Mutations in a minibinder designed against a Neisseria nuclease

The target was a nuclease from Neisseria, with the sequence: MGSDAPVRRRASAKSGHSYTGTVSKVYDGDTLHVIDGDGAKHKIRMAYIDAPEMKQAYGTRSRDNLRAAAEGRKVSVRVFETDRYQREVAQVSAGKTDLNLMQVQDGAAWHYKSYAKEQQDKADFADYADAQIQAERERKGLWKAKNPQAPWAYRRAGRSGGGNKDWMDSVGEWLGIW

The starting binder had the sequence: DDERRRRARDARRHDLIHSTLNRLIARNRGRDPRLTSALYDLQDAAATYFYYRQQGYSDAEALALA

Modelled complex:
Amino acid sequence: MGSDAPVRRRASAKSGHSYTGTVSKVYDGDTLHVIDGDGAKHKIRMAYIDAPEMKQAYGTRSRDNLRAAAEGRKVSVRVFETDRYQREVAQVSAGKTDLNLMQVQDGAAWHYKSYAKEQQDKADFADYADAQIQAERERKGLWKAKNPQAPWAYRRAGRSGGGNKDWMDSVGEWLGIW
Amino acid sequence: DDERRRRARDARRHDLIHSTLNRLIARNRGRDPRLTSALYDLQDAAATYFYYRQQGYSDAEALALA
Repeated sequence: MGSDAPVRRRASAKSGHSYTGTVSKVYDGDTLHVIDGDGAKHKIRMAYIDAPEMKQAYGTRSRDNLRAAAEGRKVSVRVFETDRYQREVAQVSAGKTDLNLMQVQDGAAWHYKSYAKEQQDKADFADYADAQIQAERERKGLWKAKNPQAPWAYRRAGRSGGGNKDWMDSVGEWLGIW
Repeated sequence: DDERRRRARDARRHDLIHSTLNRLIARNRGRDPRLTSALYDLQDAAATYFYYRQQGYSDAEALALA
């Protein structure tokens, strides 16, 4: 499921609670940790978006986009549910900026429509969907790629049977790592 | 067998390229935006290439998609 997001219907905490804290670390383009005012650490999976995996194309860029806006900053966290991995599925805001929406606007993450259709507030759904359409039109971020890979498709990719010499040996030589 | 060795080698090659480019990106971000952009582009191309190789695309096909 999107970005290791769990399938949850009954394991989640009740929606609608919020808190503030400071972002202690951004792990990828949709995952971060927040330390609240009591010093408790919260593991956040940003709701309704799906960012490229770290080793997927645009993965590092997606993380760095979020990191620039969030790391070390005070944020408001609106929790929709807690998954069985103890991650809070949440909208994260820095000041007036919805960071989940920002990642979609910047072409750093997909709006995860199949999941959001049933769960996301309808006005928010429309805003996130429009943000992706505009990012696609403007060729922002990951939308510059010829064939952008959805993270859920990337996660499902099986092992291949191919493999031969390739241009990547030249890249390794340029970098001085073999 | 030989095919497993090749796939393991490819995964290690990707990991090394990815981590090396991460270090170069971090070193140069904020100082040389043209180089930083090129390093990201190379990292993305490598990720795309290895993704399609893992799915059975030939070297030429994977390169064309990268």

All structures and effects on binding were predicted by computer, not measured.

In round 1, the mutation Phe50Leu made the design less likely to bind, by the model. Phe50, in the binder's second helix, had rested against target Met168. With leucine, the binder could not be placed reliably on the target. Aromatic rings pair well with methionine, and the smaller aliphatic side chain may have covered it less well. The starting sequence remained the best design so far.

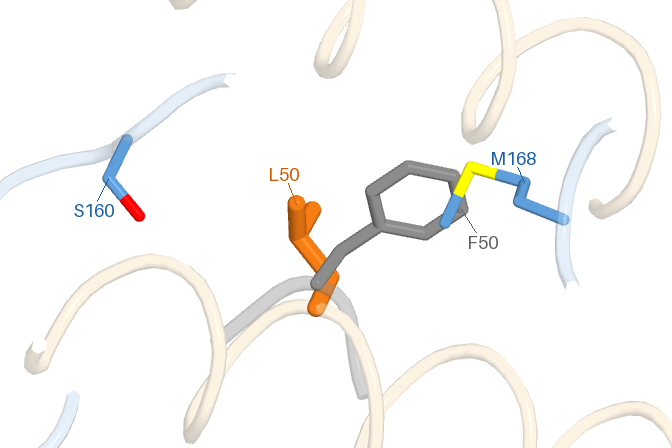
Phe50Leu near target Ser160 and Met168, with the old side chain in gray, the new one in orange and target residues in blue. Dashes in these pictures mark polar contacts in a single prediction; the discussion ignores those that don't recur across predictions.

Round 2 combined Tyr40Asp/Ala46Glu, and predicted binding was weaker. In the second helix, Tyr40 had lain against target Thr60 and Arg61 and hydrogen-bonded to Asp64, while Ala46 had touched target Met168. The variant gave no dependable binding mode. An aspartate facing target Asp64 and a glutamate beside a nonpolar methionine could each have been costly, but their effects could not be separated. Neither was kept.

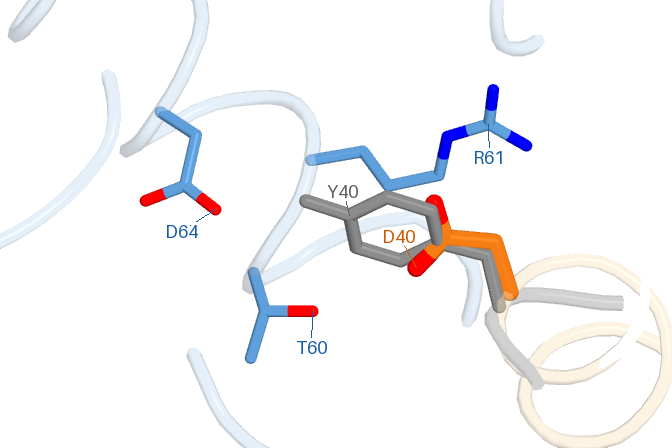
Tyr40Asp with target Thr60, Arg61 and Asp64.

The Ile17Val variant of round 3 was predicted to bind more weakly. Ile17, in the first helix, had nestled among target Met168, Val171, Leu175 and Trp178. Valine is shorter by only one carbon, yet the placement of the binder became uncertain, suggesting that this hydrophobic cluster needed the extra reach in the starting design. Isoleucine was retained.

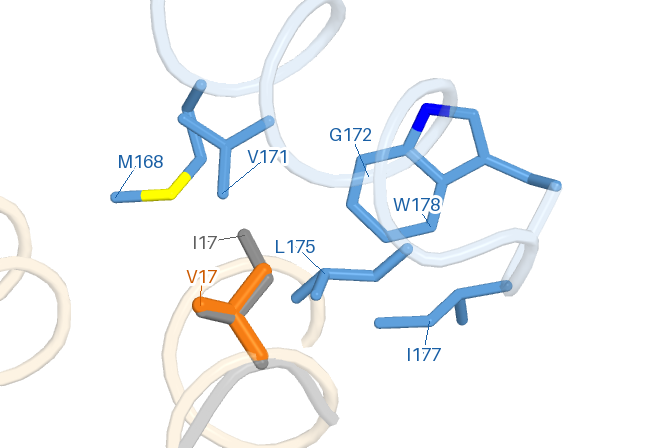
Ile17Val with target Met168, Val171, Gly172, Leu175, Ile177 and Trp178.

In round 4, Arg6Gly left predicted binding about the same. Arg6, near the start of the first helix, had only grazed target Gly161 and Gly163, and the glycine still brushed Gly161. Binder Arg9 gained a salt bridge to target Asp169, with no net benefit. The arginine at position 6 apparently contributed little, and the mutation was not adopted.

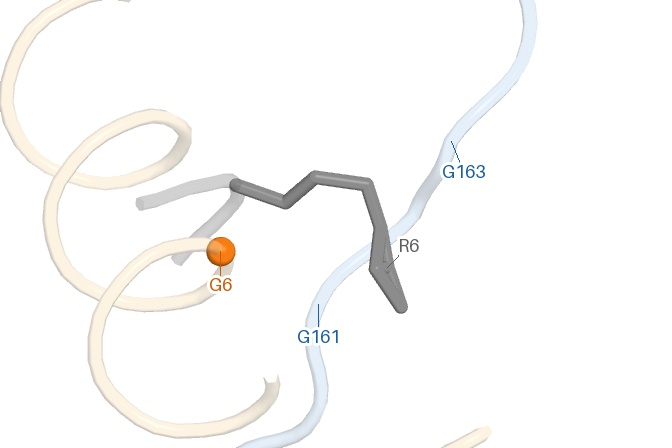
Arg6Gly with target Gly161 and Gly163.

Tyr51Trp, in round 5, was expected to enhance affinity greatly. Both the old and the new ring packed from the second helix against target Gln149, Tyr154 and Ala157, while binder Arg7 lost its contact with target Arg159. Since the partners of position 51 were unchanged, the gain probably came from the broader indole covering the same patch more fully. This variant became the best design so far.

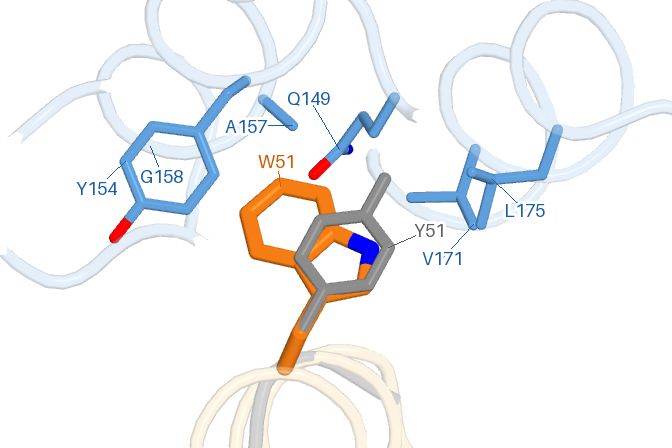
Tyr51Trp with target Gln149, Tyr154, Ala157, Gly158, Val171 and Leu175.

Round 6 introduced Gln55Asn, which made the design far less likely to bind, by the model. Gln55, near the end of the second helix, had made only glancing contact with target Ala157, and the variant could not be positioned with confidence. So slight a contact did not explain so large a loss. Asparagine favors helices less than glutamine does, which may have contributed. Glutamine stayed.

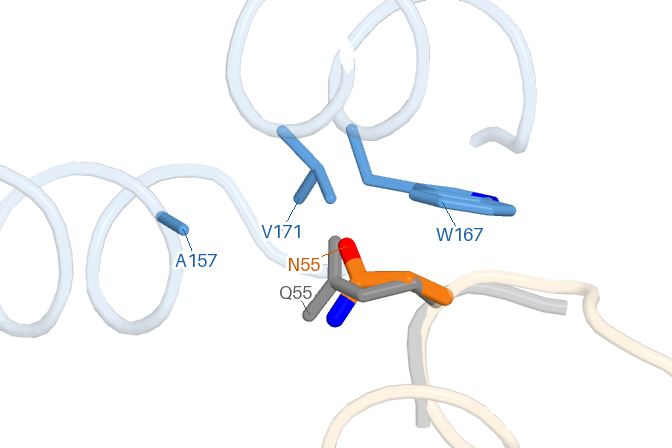
Gln55Asn with target Ala157, Trp167 and Val171.

With Arg29Gln/Ser37Asp in round 7, the design was predicted to bind more tightly. Arg29, in the loop after the first helix, had formed a salt bridge with target Asp64, which the glutamine only just reached. In the second helix, Ser37 had hydrogen-bonded to target Arg61, and Asp37 made both a backbone hydrogen bond and a salt bridge with it. The new charge pair was a plausible source of the gain, although neither mutation was tested alone. Both were carried forward with Trp51.

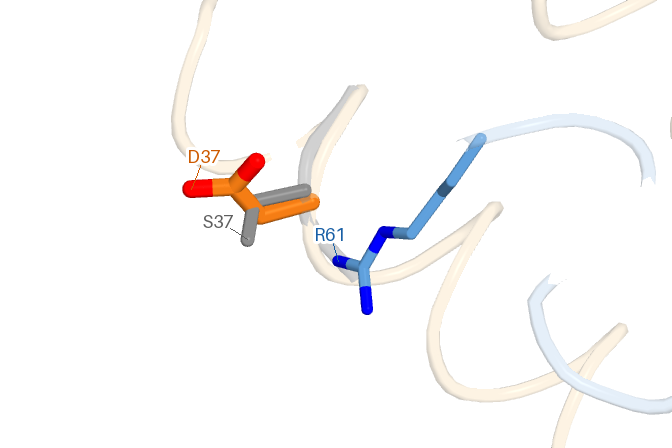
Ser37Asp with target Arg61.

Round 8 paired Gln55Asn/Leu63Phe, and predicted binding was much weaker. In place of the light touch of Gln55 on target Ala157, Asn55 hydrogen-bonded to the backbone of target Gly158 and Arg159 and lay against the latter. Phe63, in the third helix, contacted target Trp167 as the leucine had. Binder Glu3, Arg6 and Arg7 also gained contacts along target Arg159 to Gly161. These added contacts did not account for the result. Round 6 made Asn55 the likelier cause, leaving the effect of Phe63 unknown, and both were discarded.

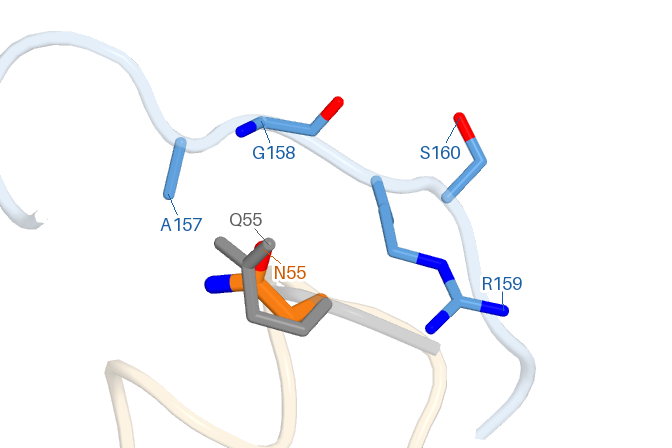
Gln55Asn with target Ala157, Gly158, Arg159 and Ser160.

In round 9, Asp41Met was expected to reduce affinity. Asp41, one helical turn from Asp37, had formed a salt bridge with target Arg61, whereas the uncharged methionine found no lasting partner. Binder Asp44 also lost its salt bridge to Arg61. This arginine thus seemed best served by a group of acidic side chains along the second helix, and Asp41 was retained.

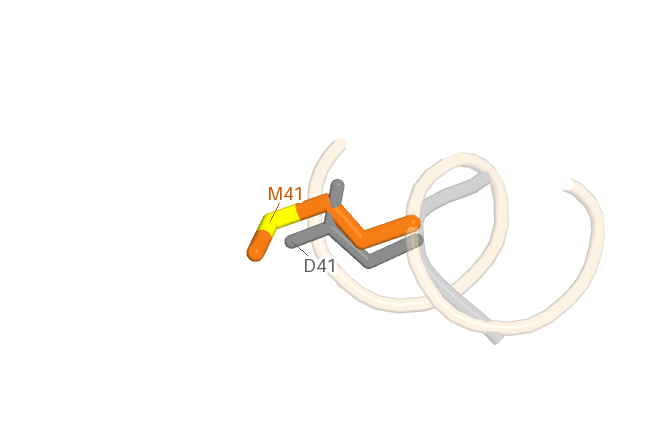
Asp41Met, with no target residue close enough to be drawn.

Round 10 tested Gln43His, for which predicted binding was stronger. Gln43, in the second helix, had hydrogen-bonded to target Thr60. The histidine instead packed against Thr60 and hydrogen-bonded to the backbone of target Met54, and the binder shifted on the target. In the first helix, His14 gained a hydrogen bond to the backbone of target Lys55, His18 settled against target Met54, and Asn22 switched its hydrogen bond from target Thr60 to Arg63. A flat ring able both to pack and to hydrogen-bond may have seated the two helices better. His43 joined the best design so far.

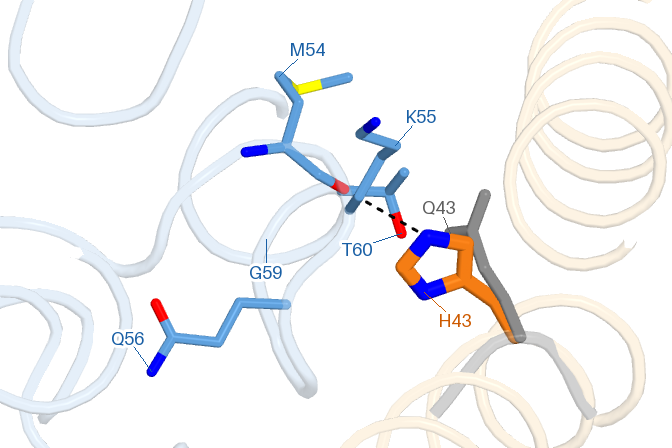
Gln43His with target Met54, Lys55, Gln56, Gly59 and Thr60.

The Ala47Glu variant of round 11 was far less likely to bind, by the model. Ala47 had sat close against target Gln56 and Ala57, between binder His43 and Trp51 on the same helical face. No reliable complex emerged with glutamate, probably because this snug site had no room for a long, charged side chain. Alanine was kept.

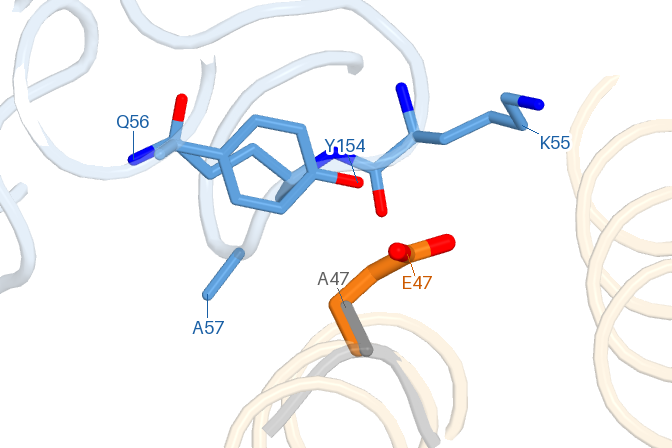
Ala47Glu with target Lys55, Gln56, Ala57 and Tyr154.

In round 12, Asp37Arg was expected to reduce affinity sharply. The salt bridge and backbone hydrogen bond from Asp37 to target Arg61 disappeared, and the new arginine scarcely met that residue. The binder moved, and its Gln54 lost a hydrogen bond to the backbone of target Ala157. New contacts from binder Arg13 to target Asp169 and Trp178, and from binder Ile17 to Trp178, did not compensate. Replacing attraction to target Arg61 with repulsion was the likely cause, and the mutation was rejected.

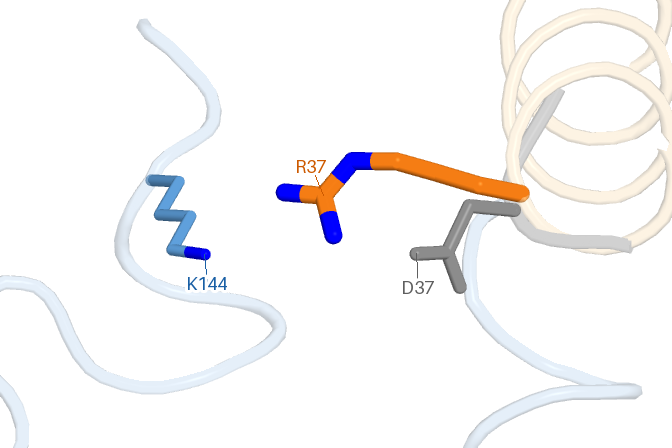
Asp37Arg with target Lys144.

Round 13 placed Asp37Lys at the same site, and this variant was predicted to bind much more weakly. Lysine likewise gave up the bonds to target Arg61 and hardly reached it. The binder again shifted and lost the hydrogen bond from its Gln54 to target Ala157, while its Arg13 engaged target Asp169 and Trp178 and its Ile17 met target Leu175. The similar behavior of two differently shaped basic residues pointed to charge as the problem. Asp37 stayed.

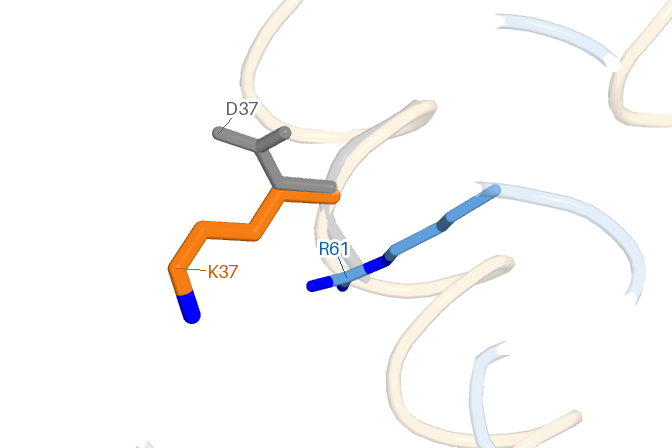
Asp37Lys with target Arg61.

After Tyr40Phe in round 14, predicted binding was far weaker. Tyr40 had packed against target Thr60, Arg61 and Asp64 and hydrogen-bonded to Asp64. Phenylalanine, lacking only the hydroxyl, kept just the Thr60 contact. As the binder shifted, its Ile25 left target Thr60, and a hydrogen bond that its Gln29 had by then formed with target Asp64 broke. The hydroxyl therefore appeared to anchor this end of the interface, consistent with round 2, in which it was also removed. Tyrosine was retained.

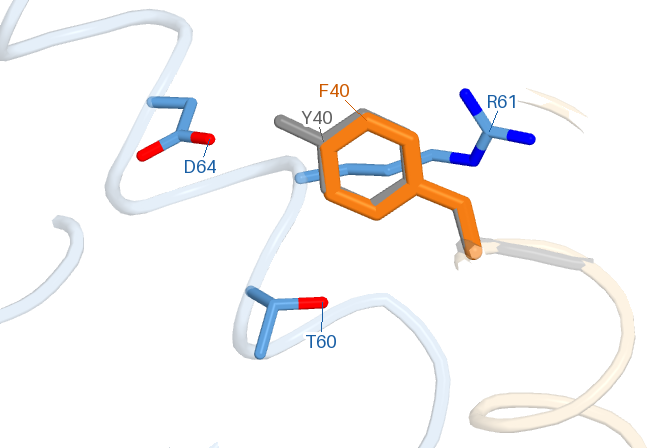
Tyr40Phe with target Thr60, Arg61 and Asp64.

In round 15, Gln55Phe made the design less likely to bind, by the model. Where Gln55 had skimmed target Ala157, Phe55 lay against target Arg159 and made a backbone hydrogen bond with it. The binder shifted, and its Arg7, Arg13 and Thr20 gained contacts with target Ser160, Asp169 and Leu175, respectively, but its Gln54 lost the hydrogen bond to target Ala157. As in round 8, new contacts near target Arg159 brought no advantage, and the contacts left the preference for glutamine largely unexplained. The mutation was not kept.

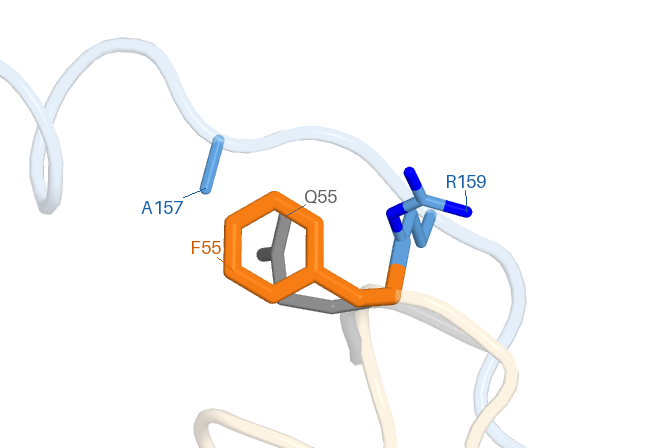
Gln55Phe with target Ala157 and Arg159.

The best design overall was that of round 10, carrying Arg29Gln/Ser37Asp/Gln43His/Tyr51Trp. It was predicted to bind far more tightly than the starting design, with a confidently modelled interface. Its sequence was: DDERRRRARDARRHDLIHSTLNRLIARNQGRDPRLTDALYDLHDAAATYFWYRQQGYSDAEALALA

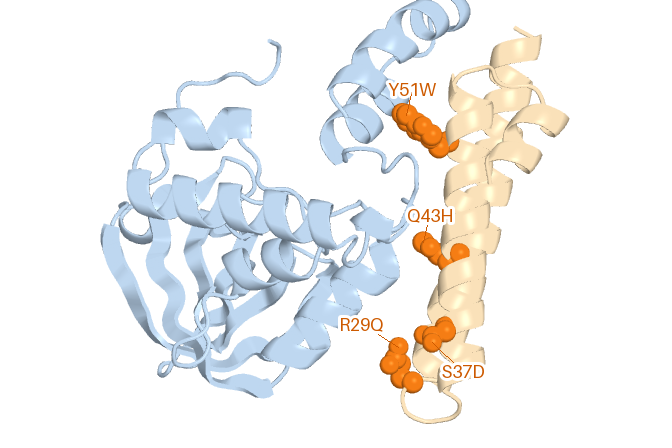
The whole final complex, with the target in pale blue, the binder in pale orange and the side chains that differ from the starting design as orange spheres.

Overall, the predictions favored a binder whose second helix followed the target from Met54 to Asp64 and reached the patch around Tyr154. On that helix they favored acidic residues at 37 and 41 for target Arg61, a tyrosine at 40 with its hydroxyl on target Asp64, and a histidine at 43 between target Met54 and Thr60. Further along, they favored a small residue at 47 against target Gln56 and Ala57, and a large aromatic, tryptophan, at 51 over target Gln149, Tyr154 and Ala157. Binder Asp44 and Gln54 bonded to the target backbone, while His14, Asp15, His18, Asn22, Ile25 and Gln29 lined the target from Met54 to Asp64, although most of these were not varied.

The predictions disfavored positive charge at binder position 37, loss of the acid at 41 or the hydroxyl at 40, glutamate at 47, and asparagine or phenylalanine in place of Gln55. Shrinking binder Ile17 or Phe50 was also unfavorable in the starting design, though their contacts around target Met168 were not part of the final confident interface. Extra contacts with the target from Arg159 onward did not, by themselves, signal stronger predicted binding.